The starting design is an antibody Fv modelled against a transcriptional regulator from Acidithiobacillus, with its CDRs resting on neighbouring helices and a connecting loop.

Target sequence: MNEAILKTLSMFGSQDAMAKAIGVSQFAVSKWVRGVGAISAESAVLIEHATGGVITREDLRPDIFRKDQPASHIATPVHSAIPDSSICPRGHSE

Starting design: VH: QVQLVQSGAEVKKPGASVKVSCKASGYTFDTYVMHWVRQAPGQGLEWMGYINPADGSTKYNEKFKGKATMTSDTSASTAYMELSSLRSDDTAVYYCARLGRAVGALEVYWGQGTTVTVSS VL: DIVMTQSPSTLSASVGDRVTITCKASQSVLKLLAWYQQKPGKAPKLLISDASTLQSGVPSRFSGSGSGTEFTLTISSLQPDDFATYFCQQLVSRPYTFGQGTKLEIK

Predicted complex (target, then binder):
Amino acid sequence: MNEAILKTLSMFGSQDAMAKAIGVSQFAVSKWVRGVGAISAESAVLIEHATGGVITREDLRPDIFRKDQPASHIATPVHSAIPDSSICPRGHSE
Amino acid sequence: QVQLVQSGAEVKKPGASVKVSCKASGYTFDTYVMHWVRQAPGQGLEWMGYINPADGSTKYNEKFKGKATMTSDTSASTAYMELSSLRSDDTAVYYCARLGRAVGALEVYWGQGTTVTVSS
Amino acid sequence: DIVMTQSPSTLSASVGDRVTITCKASQSVLKLLAWYQQKPGKAPKLLISDASTLQSGVPSRFSGSGSGTEFTLTISSLQPDDFATYFCQQLVSRPYTFGQGTKLEIK
Repeated sequence: MNEAILKTLSMFGSQDAMAKAIGVSQFAVSKWVRGVGAISAESAVLIEHATGGVITREDLRPDIFRKDQPASHIATPVHSAIPDSSICPRGHSE
Repeated sequence: QVQLVQSGAEVKKPGASVKVSCKASGYTFDTYVMHWVRQAPGQGLEWMGYINPADGSTKYNEKFKGKATMTSDTSASTAYMELSSLRSDDTAVYYCARLGRAVGALEVYWGQGTTVTVSS
Repeated sequence: DIVMTQSPSTLSASVGDRVTITCKASQSVLKLLAWYQQKPGKAPKLLISDASTLQSGVPSRFSGSGSGTEFTLTISSLQPDDFATYFCQQLVSRPYTFGQGTKLEIK
């Protein structure tokens, strides 16, 4: 269960309100809340903007946006996706 | 209605500093980051960074680290940007902006801009 | 940093013309691209978000298209009020860079 998704849901009050604010289907939000669907890099950016920046892409997908995170606690297949260079270099939290 | 009202124009000498304010109304101030954007005379727009008023955290465009310091005062619903060690090439209009999404679309609200002129 | 390149830098046109301004990104910005109109002495005004979503109160003669690295802003029939400078901005990767601008002038 992604803690940042639950925090986002509490900010909007319902899955429907959250989906409308982000611009995705309620089905996508339901999958994220249930933990059965991955949050894409694009969706993480959209969620960040929908929350006014309070919930960040680094909070939602640290494996994509935090390049300094130790790999030893992450399952091996996580790195099978090539990071999009337009997204990954600026993902460090401050 | 969301409104951002900035402090008035400033004329400064090289080496001085200036603090621009951006007072927000019409929304809960600490639920959105506040962006700052620069526009030199006759030039394009440059994103400078933003501040999260909820916790004071900032993200700067690397170009402006050491030049700009962004702060906020939630009790006054006001964001600030201080520019230090002013040079003539810091002459520009400085905007605050609140960006966010509503109903699946980006919304942007701009302050009116603050002209900072640096001259000998 | 993602470089946003607009073309043309200056565009001369007459009332009633169809005009097209392009914005090219050095890397994919998905559809997270905004278009702004700016008149002298004024703050920018958002016209188009998410590459193609027209903002409330913006005339329907404005439209946007594109995704990834290439985007266009089209004004289908130019009006006197449309003479201004236009900027694109990507909202994918910090710093959120703007194009250098396109000045639309009366011919």

The structures here are all predicted, and every verdict on binding is computed from them, with nothing measured. Numbering runs sequentially along each chain and follows no antibody scheme.

VH Tyr32 and Val33 cover the target's Gly52 and Gly53. VH Arg101 lies against target His49 and Ala50 and hydrogen bonds to the backbones of target Ile22 and His49, while VH Gly104 bonds to the backbone of target Lys20. VL Leu30 and Leu32 rest on the target helix carrying Glu42, Val45 and Leu46. CDR-L3 gathers around target His49 and Arg57, and VL Arg94 forms salt bridges with target Glu48 and Glu58.

The first mutant has aspartate in place of VH Val103, a CDR-H3 residue that only grazes target Lys20 and Ala21. With this mutation, interaction with the target is predicted to be strongly disfavoured. No reliable pose emerges, so the reason is an inference: the carboxylate may lose water at the interface without managing to pair with the nearby lysine.

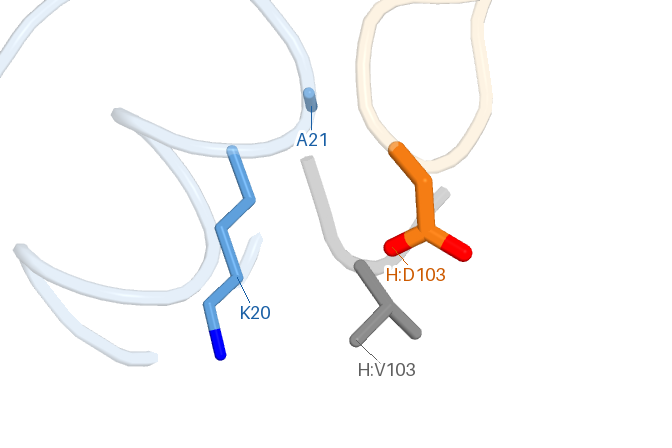
Aspartate (orange) in place of VH Val103 (grey), with target Lys20 and Ala21 in blue. In every panel, a dashed line is a polar contact in that particular model; only those that persist from model to model count as bonds in the text.

Next come phenylalanine in place of VH Gly104 and arginine in place of VL Tyr96. The glycine shares a backbone hydrogen bond with target Lys20, and the tyrosine leans on target His49 and bonds to target Arg57. Judged against the best design so far, still the starting one, the pair confers greatly diminished predicted binding. The new contacts are uncertain. A ring may not fit where glycine sits, and arginine may repel target Arg57, but either mutation could be responsible.

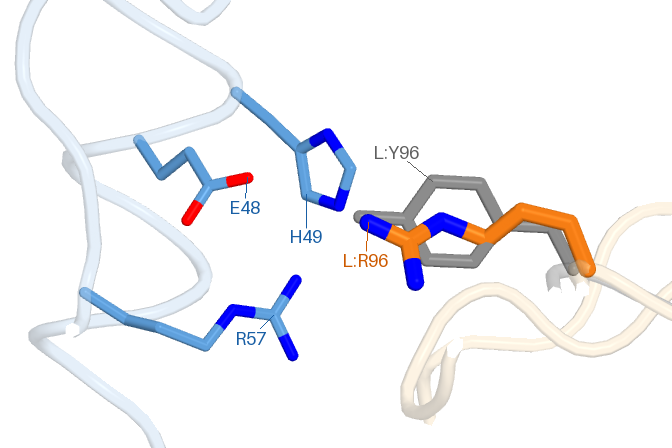
Arginine in place of VL Tyr96, overlaid on the earlier pose with target Glu48, His49 and Arg57.

Threonine in place of VL Leu91 changes a CDR-L3 residue whose backbone hydrogen bonds to target His49. Following this mutation, the modelled complex is much less stable, with no trustworthy pose. Threonine could make the same backbone bond, which suggests that the larger hydrophobic side chain helps hold the loop in position.

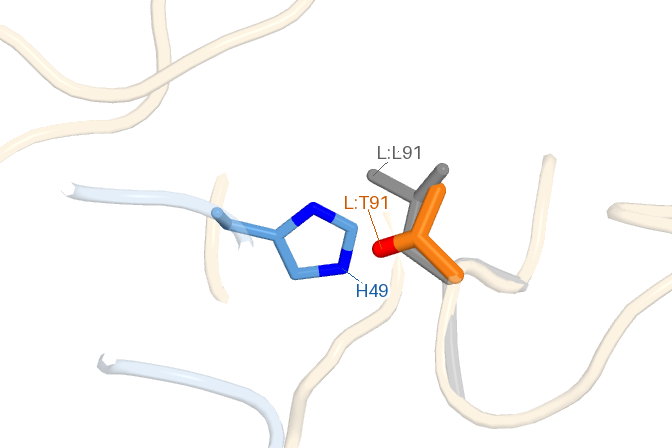
Threonine in place of VL Leu91, overlaid on the earlier pose beside target His49.

Another mutant combines valine in place of VH Tyr50 with threonine in place of VL Leu30. The CDR-H2 tyrosine brushes target Glu48, and the CDR-L1 leucine rests on target Glu42. In this mutant, interaction is expected to be heavily disfavoured. Neither new residue can be placed with confidence. Both are smaller and beta-branched, so lost packing at either site is plausible.

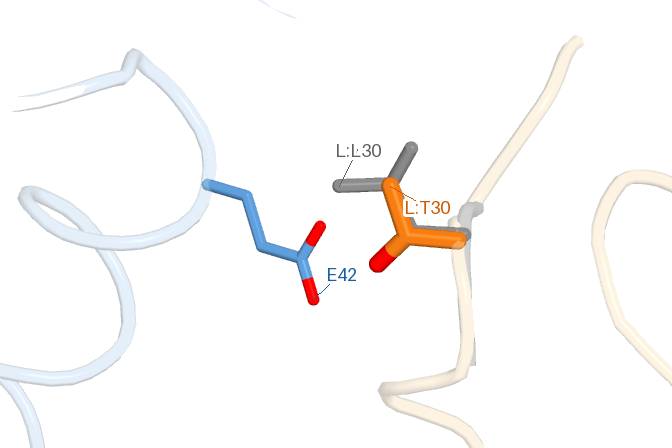
Threonine in place of VL Leu30, superimposed on the earlier pose with target Glu42.

Now take tyrosine in place of VL Val92, whose backbone hydrogen bonds to target Arg57. Compared with the best design so far, it confers much weaker computed binding. There is no dependable pose to inspect, but the ring may be too bulky to let this part of CDR-L3 approach the target.

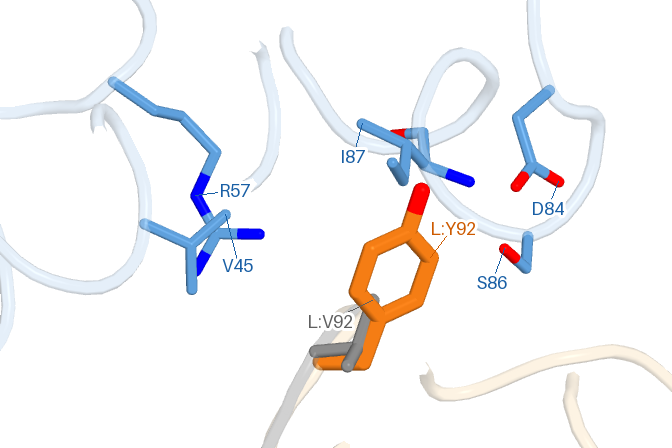
Tyrosine in place of VL Val92, overlaid on the earlier pose among target Val45, Arg57, Asp84, Ser86 and Ile87.

Glycine in place of VH Leu99 comes together with proline in place of VL Leu32. The VH leucine lightly contacts target Gly52, and the VL leucine sits against target Val45 and Leu46. After these mutations, the complex is predicted to be less stable, and its arrangement is uncertain. Glycine could loosen the base of CDR-H3, while proline could distort CDR-L1 and give up hydrophobic contact.

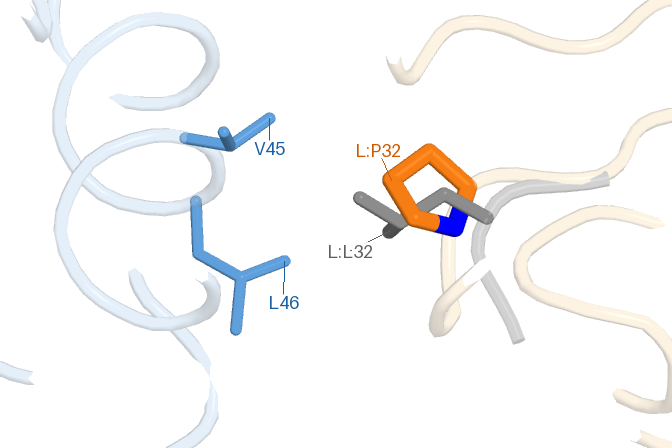
Proline in place of VL Leu32, set on the earlier pose with target Val45 and Leu46.

The next mutant has arginine in place of VH Thr58, which makes no lasting target contact from CDR-H2, and leucine in place of VH Gly100, which skims target His49 from CDR-H3. With this pair, the predicted interaction is strongly disfavoured. No convincing pose results. Crowding near the histidine is a reasonable suspicion, although this mutant cannot separate that from an effect of the arginine.

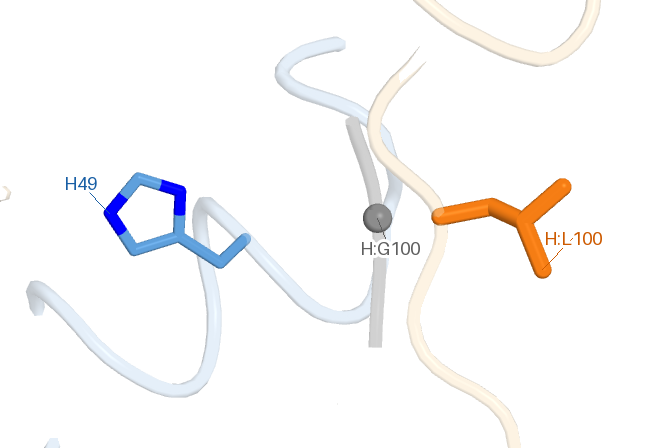
Leucine in place of VH Gly100, overlaid on the earlier pose next to target His49.

Tyrosine in place of VH Lys59 and lysine in place of VL Pro95 alter CDR-H2 and CDR-L3 at positions that do not consistently touch the target. Relative to the best design so far, they confer sharply reduced predicted binding. The pose is unreliable, and the original contacts do not explain the loss. Possibly the proline shapes the loop for its neighbours, VL Arg94 and Tyr96.

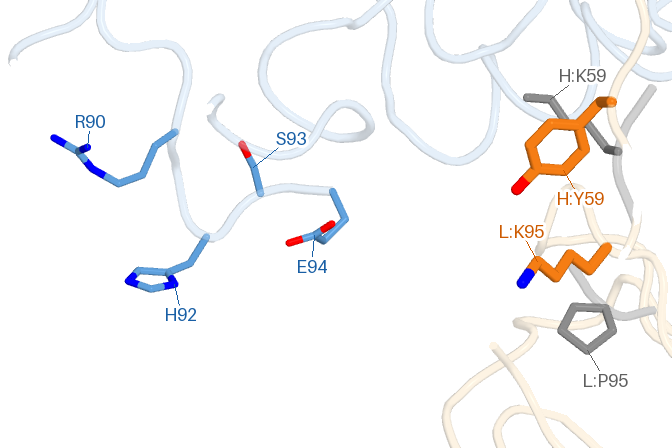
Tyrosine in place of VH Lys59 and lysine in place of VL Pro95, with target Arg90, His92, Ser93 and Glu94.

Tyrosine in place of VH Gly100 is a single mutation at the glycine bordering target His49. Following it, the computed complex is far less stable, without a well-defined pose. This time the position is isolated. Taken with the leucine mutant, it suggests that CDR-H3 has little room here or needs a backbone shape that glycine adopts easily.

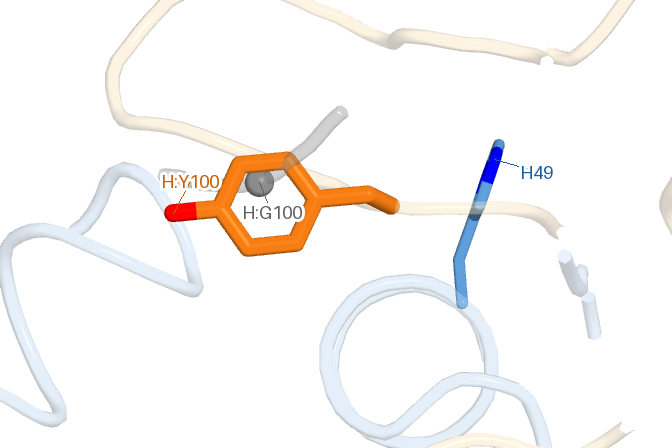
Tyrosine in place of VH Gly100, with target His49.

Asparagine in place of VH Tyr32 accompanies histidine in place of VL Arg94. The tyrosine covers target Gly52, and the arginine pairs with target Glu48 and Glu58 while sitting close to the like charge of target Arg57. In this mutant, interaction is predicted to be disfavoured, and the new side chains cannot be located reliably. Histidine is shorter and mostly neutral, so it probably forfeits the salt bridges, though losing the tyrosine ring could matter too.

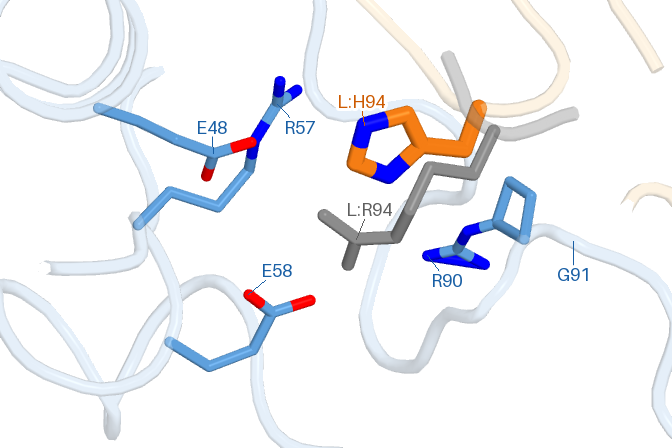
Histidine in place of VL Arg94, with target Glu48, Arg57, Glu58, Arg90 and Gly91.

Histidine in place of VH Lys59 is paired with glutamine in place of VL Ser28 in CDR-L1. Neither original residue keeps a contact with the target. Against the best design so far, the pair confers much poorer predicted binding. No firm pose is available, and the contacts offer no explanation. Both mutants lacking VH Lys59 fare badly, hinting that its charge matters, but each carries a second mutation.

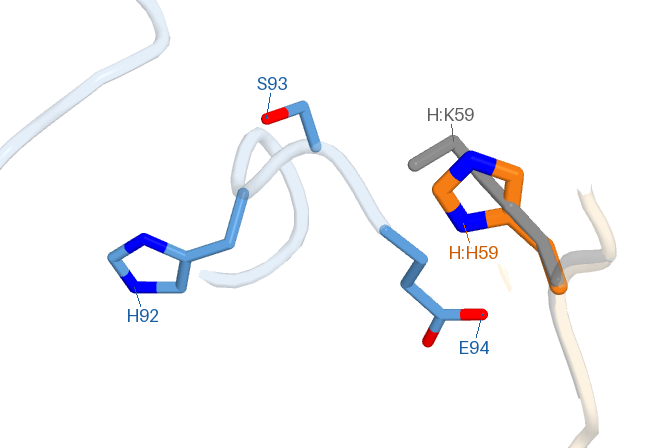
Histidine in place of VH Lys59, overlaid on the earlier pose with target His92, Ser93 and Glu94.

Valine in place of VH Arg101 changes the CDR-H3 residue that lies along target His49 and Ala50 and bonds to the backbones of target Ile22 and His49. Following this mutation, the modelled complex is far less stable, and its geometry is unclear. Valine has no side-chain donor for the bond to target Ile22 and is probably too short to cover the same surface.

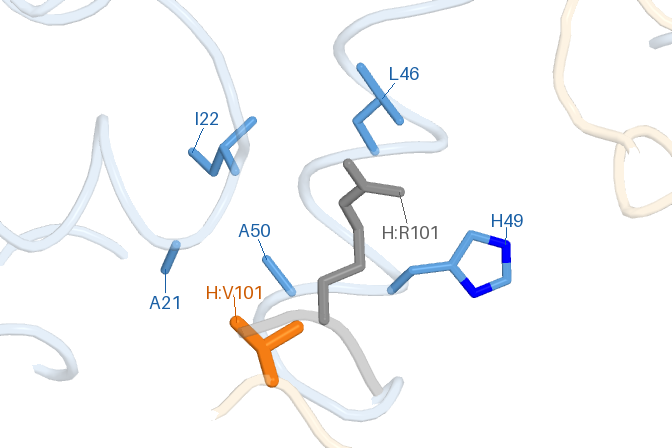
Valine in place of VH Arg101, superimposed on the earlier pose with target Ala21, Ile22, Leu46, His49 and Ala50.

Another mutant of the starting design has asparagine in place of VH Thr31 and methionine in place of VL Gln27. The CDR-H1 threonine grazes target Thr51, Gly52 and Val54, while the CDR-L1 glutamine has no persistent target contact. With these mutations, interaction is predicted to be favoured, and both are carried forward in the new best design so far. The asparagine keeps those light contacts and adds one with target Met11, while the methionine finds no steady partner. The pose shifts, bringing VH Val33 and Asn52 against target Val54. That extra packing may explain the gain, which cannot be assigned to either mutation alone.

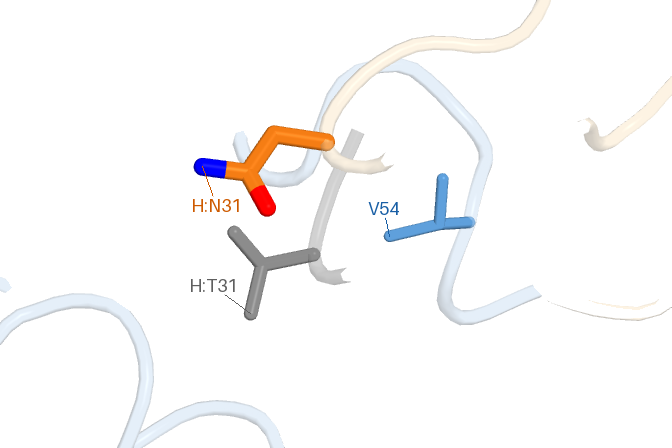
Asparagine in place of VH Thr31, with target Val54.

Next is alanine in place of VH Val33, which shares a backbone hydrogen bond with target Gly52 and rests on target Gly53 and Val54. Judged against the best design so far, it confers greatly improved predicted binding, and it is kept. The pose shifts again: the alanine's backbone bonds to that of target Thr51, and the residue nestles against target Gly52 and Gly53. VH Asn31 settles onto target Met11, VH Tyr32 moves from target Gly52 to Thr51, and VH His35 gains a hydrogen bond to the backbone of target Gly52. In exchange, VH Arg101 loses its backbone bond to target His49, and VL Leu32 its packing against target Leu46. Glycines leave the target's backbone exposed, and the smaller side chain probably lets CDR-H1 fit it more closely.

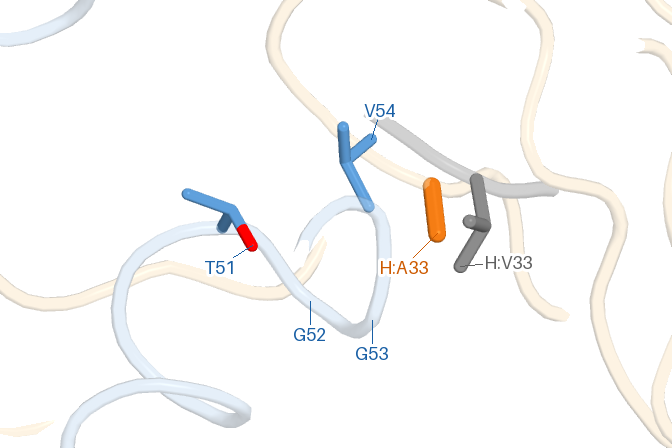
Alanine in place of VH Val33, with target Thr51, Gly52, Gly53 and Val54.

Methionine in place of VH Asn31 comes with phenylalanine in place of VL Leu91. The asparagine lies against target Met11, and the leucine's backbone bonds to target His49. Following these mutations, the computed complex is more stable, and both are retained. The methionine contacts target Met11 and Phe12, while the phenylalanine preserves the backbone bond. Elsewhere, VH Tyr50 gains a hydrogen bond to the backbone of target Gly53, VH Leu99 closes onto target Gly52, and VL Val92 meets target Ile74. A flexible nonpolar side chain plausibly suits the hydrophobic patch at target Met11 and Phe12, and the phenylalanine may brace CDR-L3 as threonine could not, but the two effects are not separated.

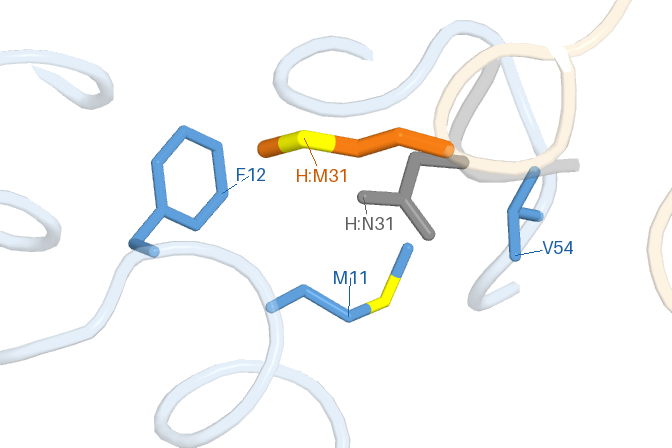
Methionine in place of VH Asn31, with target Met11, Phe12 and Val54.

This mutant is the best overall, with a confidently modelled interface and far better predicted binding than the starting design. It differs from the start by VH Met31 and Ala33 and VL Met27 and Phe91. In its model, VL Met27 joins VL Ile2 against target Ala75.

Final design: VH: QVQLVQSGAEVKKPGASVKVSCKASGYTFDMYAMHWVRQAPGQGLEWMGYINPADGSTKYNEKFKGKATMTSDTSASTAYMELSSLRSDDTAVYYCARLGRAVGALEVYWGQGTTVTVSS VL: DIVMTQSPSTLSASVGDRVTITCKASMSVLKLLAWYQQKPGKAPKLLISDASTLQSGVPSRFSGSGSGTEFTLTISSLQPDDFATYFCQQFVSRPYTFGQGTKLEIK

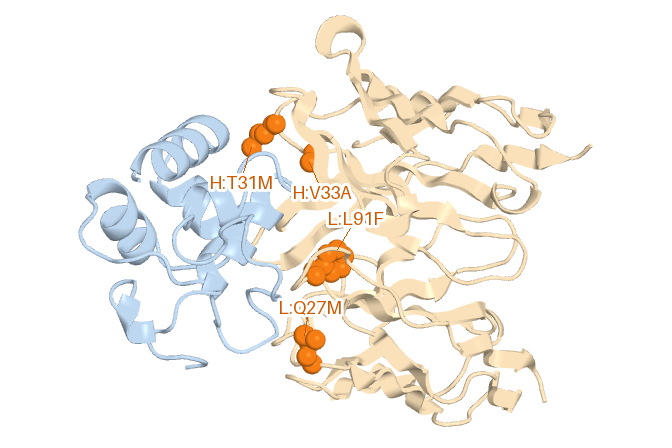
The final complex, with the target in pale blue, the binder in pale orange and the side chains that differ from the start as orange spheres.

The predictions favour a binder that fits closely around the target's backbone from His49 to Val54. That means a small side chain at VH 33, where alanine gives the only gain traced to a single mutation, supported by hydrogen bonds from VH His35, Tyr50, Asn52 and Leu99. Methionine at VH 31 appears to suit the adjacent hydrophobic patch. In CDR-H3, the models favour glycine at 100 and the long reach of arginine at 101, with the backbones of VH Val103 and Gly104 meeting the target at Lys20 and Ala21. In VL, they favour a large hydrophobic residue at 91 and a compact one at 92. Paired mutations also argue, less firmly, for keeping the leucines of CDR-L1, VL Arg94 between target Glu48 and Glu58, and VL Tyr96 bonded to target Glu48 and Arg57.

The clearest things to avoid, by these predictions, are bulk at VH 100 or VL 92, a short nonpolar residue at VH 101, an acid at VH 103 and a small polar residue at VL 91. Positions without steady target contacts, such as VH Lys59 and VL Pro95, also deserve caution, since mutants that alter them lose much of their predicted binding.